Mutational analysis of a minibinder against a Halovivax colicin D immunity domain protein

The target was the colicin D immunity protein domain-containing protein from Halovivax.

Target sequence: MSETELTRKYLELIREFIGGEMTAPEFERQYLDEFKSDRGNFPSGDAFDPYHQLFVAVDAYCSDPELRDEYDIDETELRETAAETKAQMEQRLETITGEAEDIH

Starting binder sequence: QIDLRFFDFYYLRLRRRVRILNKSGIKVSPDVIAFLDNPDLKNKMLEVLRENADASPEKIIEKLKEELPDYKDYHDNIFRRIVEGLFEQ

All structures and outcomes were computed, not measured in the laboratory.

(1) The D8F mutant was compared with the starting design, and the predicted effect was strongly detrimental. D8, in binder helix 1, had packed against target H52 and hydrogen-bonded to it. Phenylalanine cannot form that bond, and its ring only grazed target H52 and F55, suggesting that a useful polar contact had been lost with little packing in return. The starting design remained the incumbent.

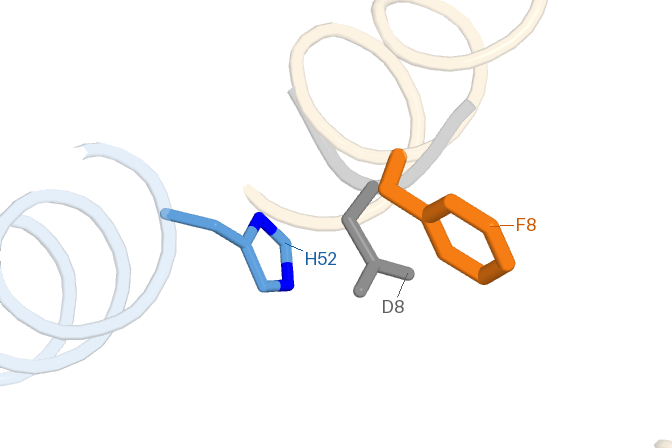
D8F beside target H52, with the old side chain in gray, the new one in orange and the target in blue. Here and below, any dashes link polar atoms that lie close in one sampled model; only those that persist from model to model count as bonds in the text.

(2) Once F9L+L12M+R19Y was introduced into helix 1, the predicted interaction weakened sharply. Binder F9 had rested against target F35, K36 and F55, and binder L12 against F55, while R19 had only brushed target Y71. The mutant could not be placed reliably on the target. Disturbed hydrophobic packing was a plausible cause, but the mutations could not be assessed separately.

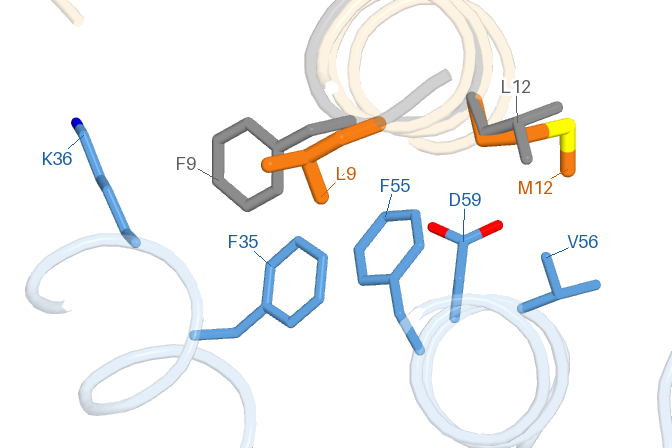
F9L and L12M laid onto the incumbent's pose, with target F35, K36, F55, V56 and D59.

(3) D8H+F9H+K23R rendered the binder far less adherent to the target in the prediction. These helix 1 positions had engaged different parts of the target: D8 met H52, F9 met the patch around F35 and F55, and K23 formed salt bridges with D69 and D72. No dependable binding mode emerged. Histidine, being smaller and more polar than phenylalanine, may have suited the aromatic patch poorly, although the other mutations could also have contributed.

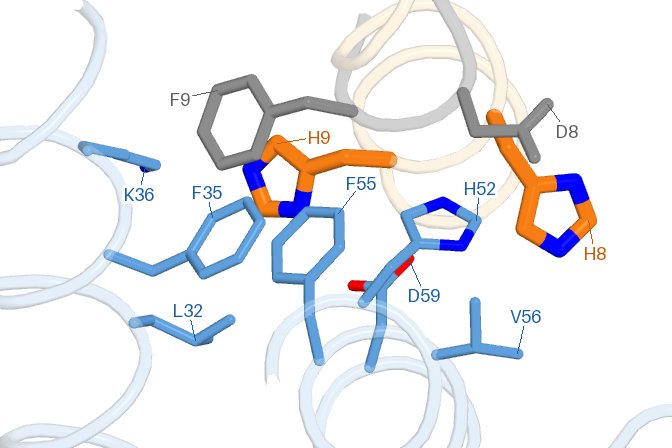
F9H and D8H among target residues including F35, K36, H52 and F55.

(4) With R16K, predicted binding went up. The arginine, in helix 1, had donated hydrogen bonds to the backbone of target D59 and Y61 and formed a salt bridge with target D72. Lysine kept these interactions and also bonded to the backbone of target A60. Its compact ammonium group may have fitted this cluster of carbonyl oxygens better than the broad, flat guanidinium group. This mutant became the incumbent.

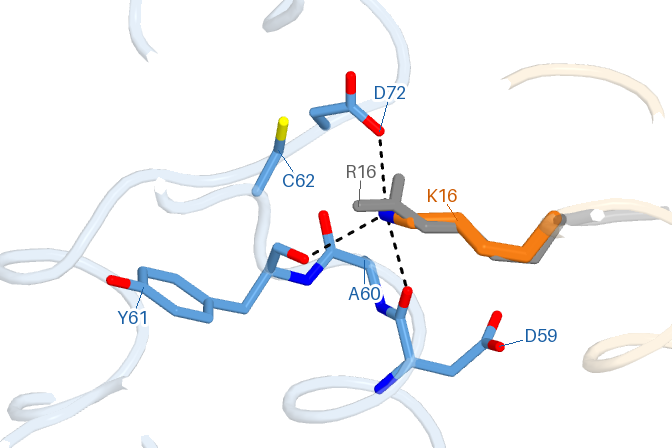
R16K with target D59, A60, Y61, C62 and D72.

(5) The computed verdict on R5M+L12Y+K16N, all in helix 1, was detrimental. Methionine preserved the packing of binder R5 against target F48 but lost its hydrogen bond to the target P43 backbone. Y12 lay against target F55, as leucine had. The short, neutral N16 scarcely reached target D59 and gave up the lysine's backbone bonds and salt bridge. The lost polar contacts were the likeliest explanation.

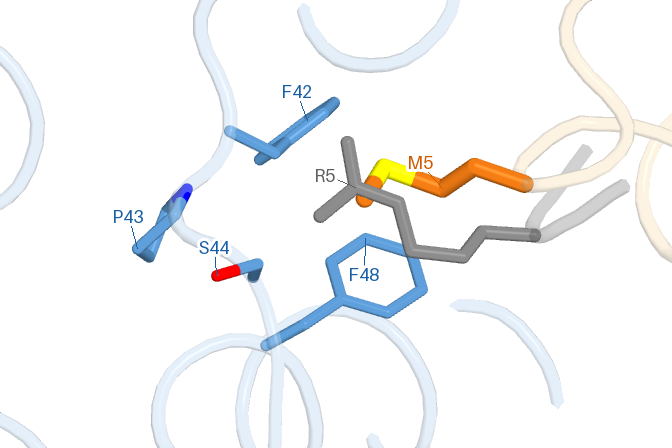
R5M with target F42, P43, S44 and F48.

(6) After D8E+L12Q+R13V was introduced, the modelled interaction became much weaker, and the binder's position on the target was uncertain. In the incumbent, R13 of helix 1 had packed against target L32 and F55 while pairing with target D59, and valine has neither the reach nor the charge for that role. The other mutations lengthened the acid facing target H52 and put a polar amide beside target F55, so any of these changes might have been responsible.

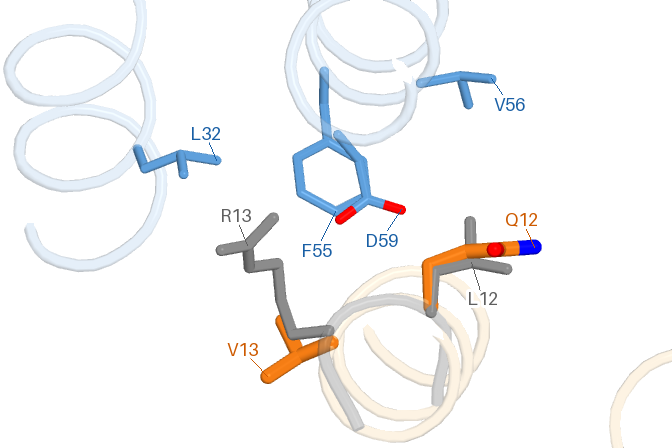
R13V and L12Q with target L32, F55, V56 and D59.

(7) V18L made the binder less adherent in the model. Neither valine nor leucine at this helix 1 position was in sustained contact with the target, so the contacts did not explain the decline.

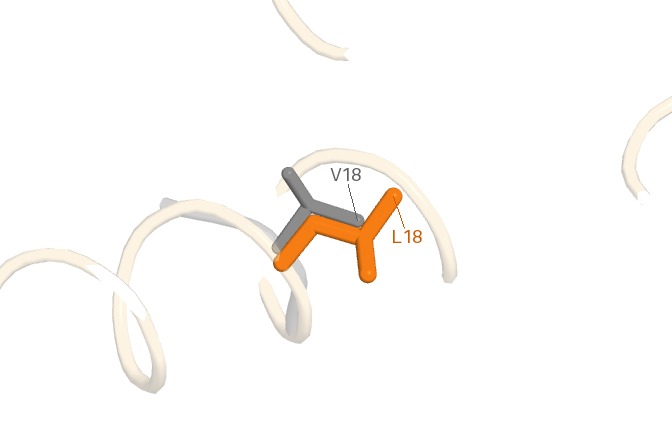
V18L, with no target residue close enough to be drawn.

(8) With K44R, predicted binding stayed about where it was. The exchange preserved a positive charge in helix 3, at a position where neither side chain consistently met the target. The incumbent still carried only R16K.

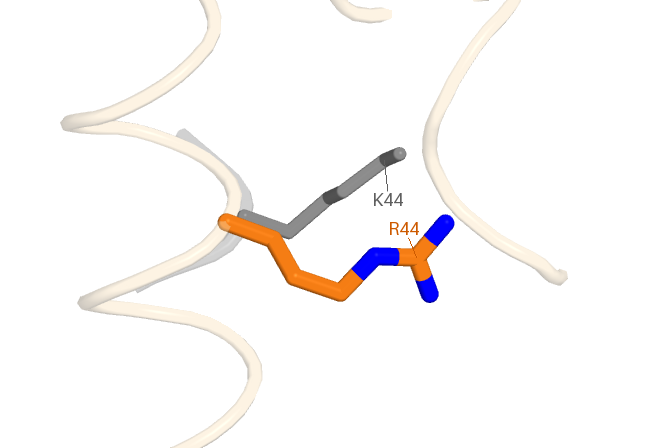
K44R, with no target residue within drawing distance.

(9) The S24L+I33L+D37L mutant was evaluated, and the predicted effect was beneficial. None of the original residues had made lasting contact with the target. Now L24 in helix 1 packed against target L67 and L37 in helix 2 against target Y71, while L33, also in helix 2, stayed out of the interface. Elsewhere, binder R19 gained salt bridges with target D69 and D72, and binder R5 gained a hydrogen bond to the target F42 backbone. Covering the nonpolar side chains of the target's L67–D72 loop may have helped seat the neighboring charges, although no single mutation could be credited. All three were carried forward with R16K.

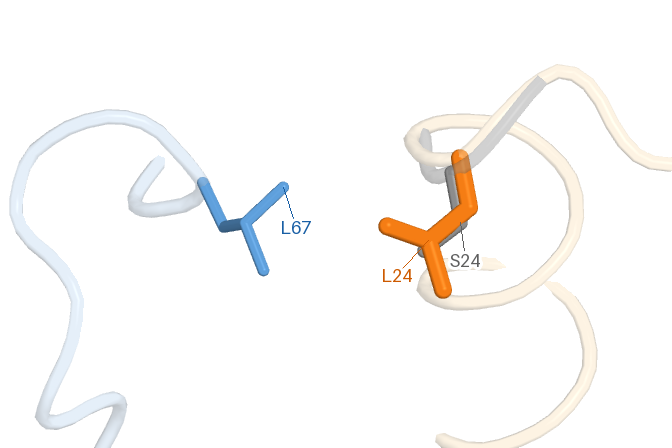
S24L beside target L67.

(10) Once R19Q+L24F+L86I was in place, the predicted interaction weakened greatly. The neutral Q19 lost the arginine's salt bridges to target D69 and D72 and only skimmed target Y71, and binder K16 lost its bond to the target Y61 backbone. F24 still packed against target L67, and I86 in helix 5 kept its backbone hydrogen bond to target R39. This pattern pointed to the lost charge at position 19 without isolating it.

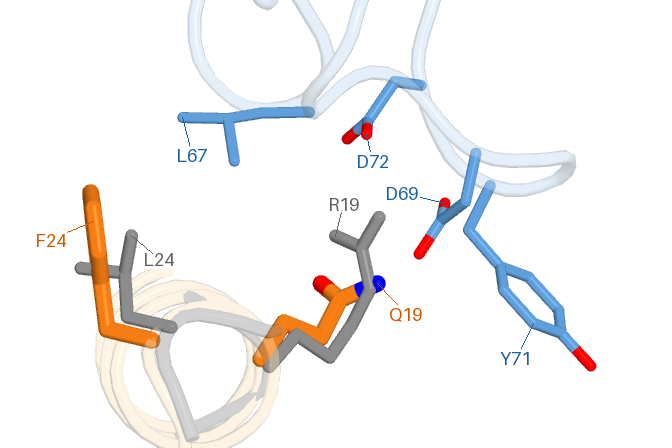
R19Q and L24F with target L67, D69, Y71 and D72.

(11) Y74V left the binder's predicted hold on the target about the same. Although a large aromatic side chain gave way to a small branched one, this helix 5 position had no persistent target contact before or after. The mutation was not retained.

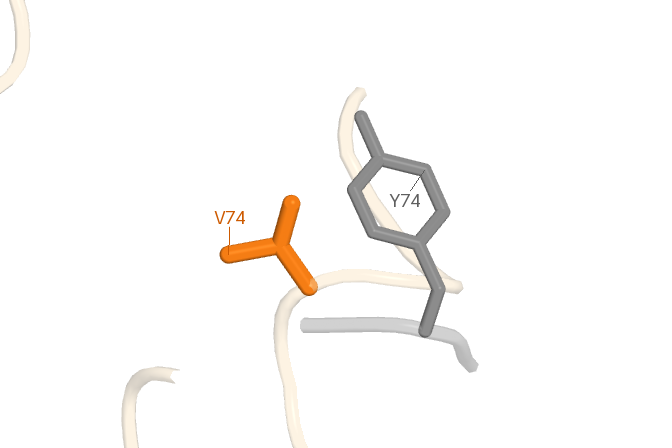
Y74V, with no target residue near enough to appear.

(12) With K16L+R19Q+L86V, predicted binding fell steeply, and no reliable complex was obtained. Binder K16 and R19 had both paired with target D72, and R19 also with target D69. Removing both charges probably left this acidic loop poorly matched, and a leucine side chain cannot donate the lysine's hydrogen bonds. Binder L86 had bonded to target R39 through its backbone, making valine a less obvious cause.

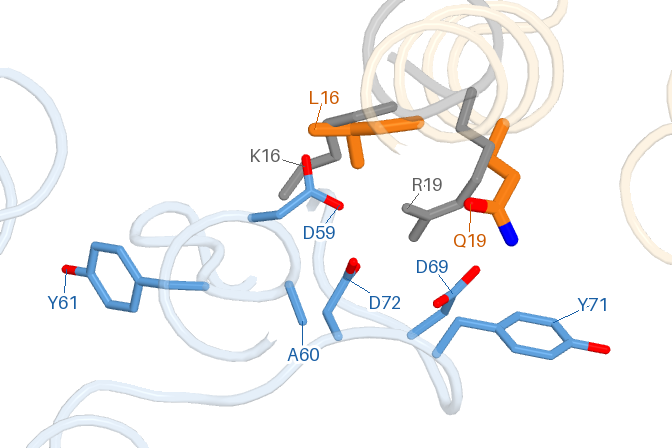
K16L and R19Q with target D59, A60, Y61, D69, Y71 and D72.

(13) For the G85Y mutant, the computed verdict was detrimental. The tyrosine in helix 5 kept the glycine's backbone hydrogen bond to target R39 and added packing against that residue. However, binder Y10 lost its own hydrogen bond to R39, and binder F6 lost its packing against target K36. The added bulk appeared to gain a contact at the expense of more useful ones on helix 1.

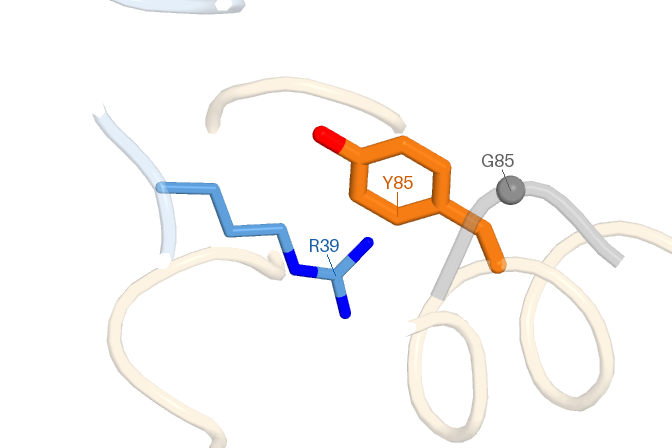
G85Y beside target R39.

(14) On introduction of D8E+K16R+L37P, the modelled interaction weakened severely. E8 kept the aspartate's charge but lost the hydrogen bond to target H52, suggesting that length mattered there. Proline, which tends to disrupt helices, gave up the packing of binder L37 against target Y71. Binder R5 also lost its bond to target F42, and binder F6 its contact with target K36. R16 made the same contacts as the incumbent's lysine, which by then no longer bonded to target A60, but it did reverse the favorable exchange of mutant 4.

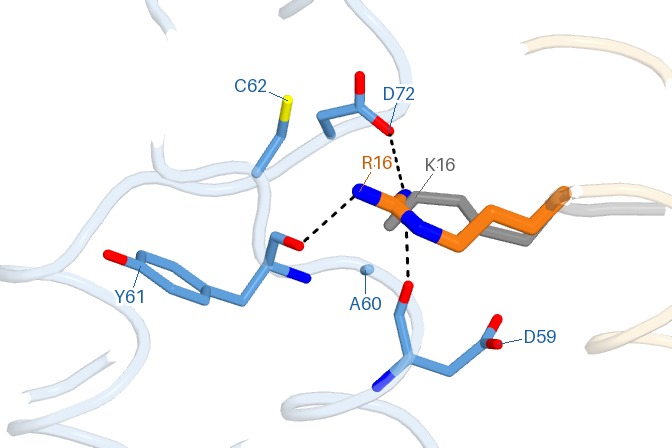
K16R with target D59, A60, Y61, C62 and D72.

(15) E88Q made the binder neither appreciably more nor less adherent in the prediction. This loop glutamate had formed a salt bridge with target K36 in the starting design, but in the incumbent it had only marginal contact with target K36 and R39. Q88 made a backbone hydrogen bond to R39 without evident benefit. The charge thus seemed dispensable, and the incumbent was kept.

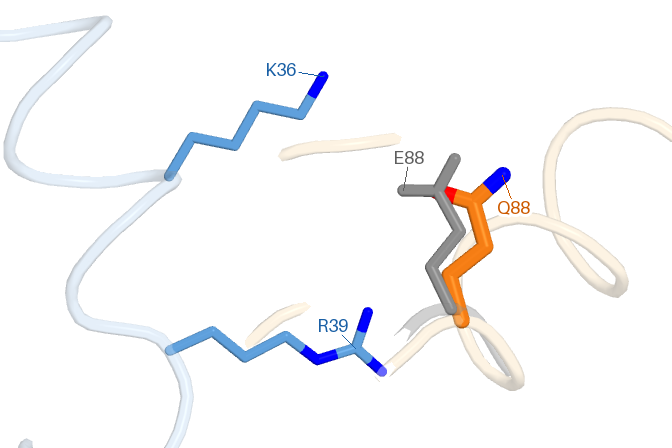
E88Q with target K36 and R39.

(16) With D8F+F9R+E88A, predicted binding dropped far below that of the incumbent, and the mutant found no well-defined position on the target. D8F alone had been very damaging in mutant 1, and F9R additionally put a charge where a ring had met target F35 and F55. Given the tolerance seen in mutant 15, E88A was probably the smallest contributor.

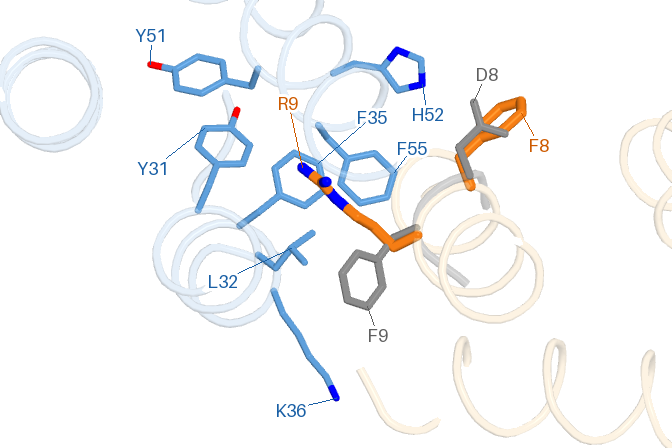
F9R and D8F laid onto the incumbent's pose, with target residues including F35, K36, H52 and F55.

(17) The R5F+D8Q+R15K mutant was assessed, and the predicted effect was strongly detrimental. Its contacts were too uncertain to interpret. Phenylalanine could not have reproduced the hydrogen bonds from binder R5 to the backbone of target F42 and P43, and glutamine changed both the length and the charge of the partner of target H52. These were likelier causes than R15K, at a helix 1 position that had lacked stable target contact.

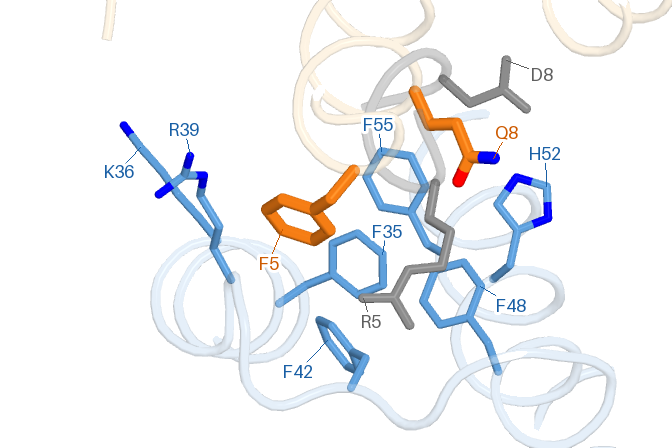
R5F and D8Q among target residues including F42, F48 and H52.

(18) Once K23R was introduced, the predicted interaction persisted essentially unaltered. Arginine still packed against target L67 and D69. It lost the lysine's salt bridges to target D69 and D72 and its bond to the L67 backbone, bonding instead to the backbone of target E66 and R68. The gains and losses apparently balanced, and lysine was retained.

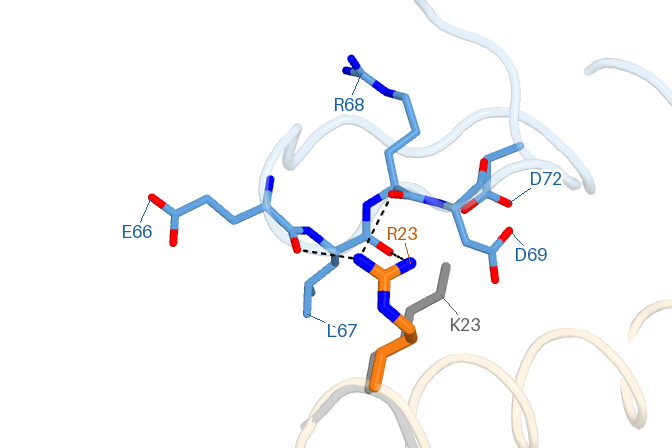
K23R with target E66, L67, R68, D69 and D72.

The best design overall was mutant 9, which carried R16K+S24L+I33L+D37L. It was predicted to bind better than the starting design, and its interface was modelled with confidence.

Final binder sequence: QIDLRFFDFYYLRLRKRVRILNKLGIKVSPDVLAFLLNPDLKNKMLEVLRENADASPEKIIEKLKEELPDYKDYHDNIFRRIVEGLFEQ

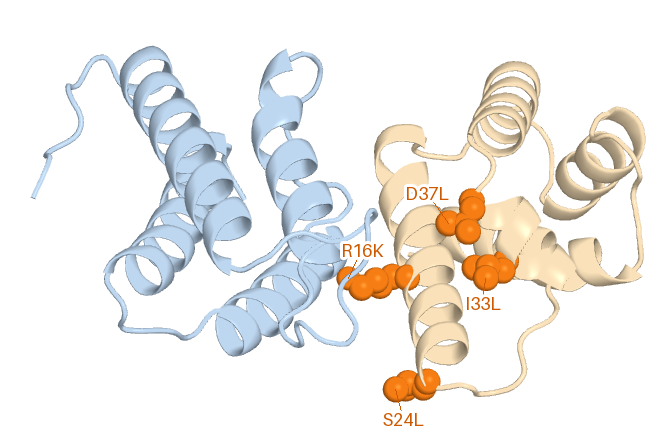
The whole final complex, with the target in pale blue, the binder in pale orange and the side chains that differ from the start as orange spheres.

Taken together, the predictions favored an interface carried mainly by binder helix 1. Its F6, F9, L12 and R13 covered the target's hydrophobic surface around F35 and F55, with R13 also pairing with target D59. Beside this patch, the favored residues were an arginine at position 5 to bond to the target backbone and a short aspartate at position 8 to meet target H52. Every mutant that replaced D8 or F9 fared far worse, although of these positions only D8 was changed alone.

Around the target's acidic L67–D72 loop, the predictions favored positive charges flanked by nonpolar side chains: lysine over arginine at binder position 16, arginine at 19, either at 23, and leucines at 24 and 37 against target L67 and Y71. The support for positions 19, 24 and 37 came only from combined mutations. Target R39 was held by binder Y10 and the backbone of G85 and L86, with glycine preferred to tyrosine at 85.

The predictions argued against removing the charges at binder positions 16 and 19, placing polar residues at 9 or putting proline at 37. Away from the interface, K44R and Y74V brought no gain, and V18L showed that even a conservative exchange could lower predicted binding.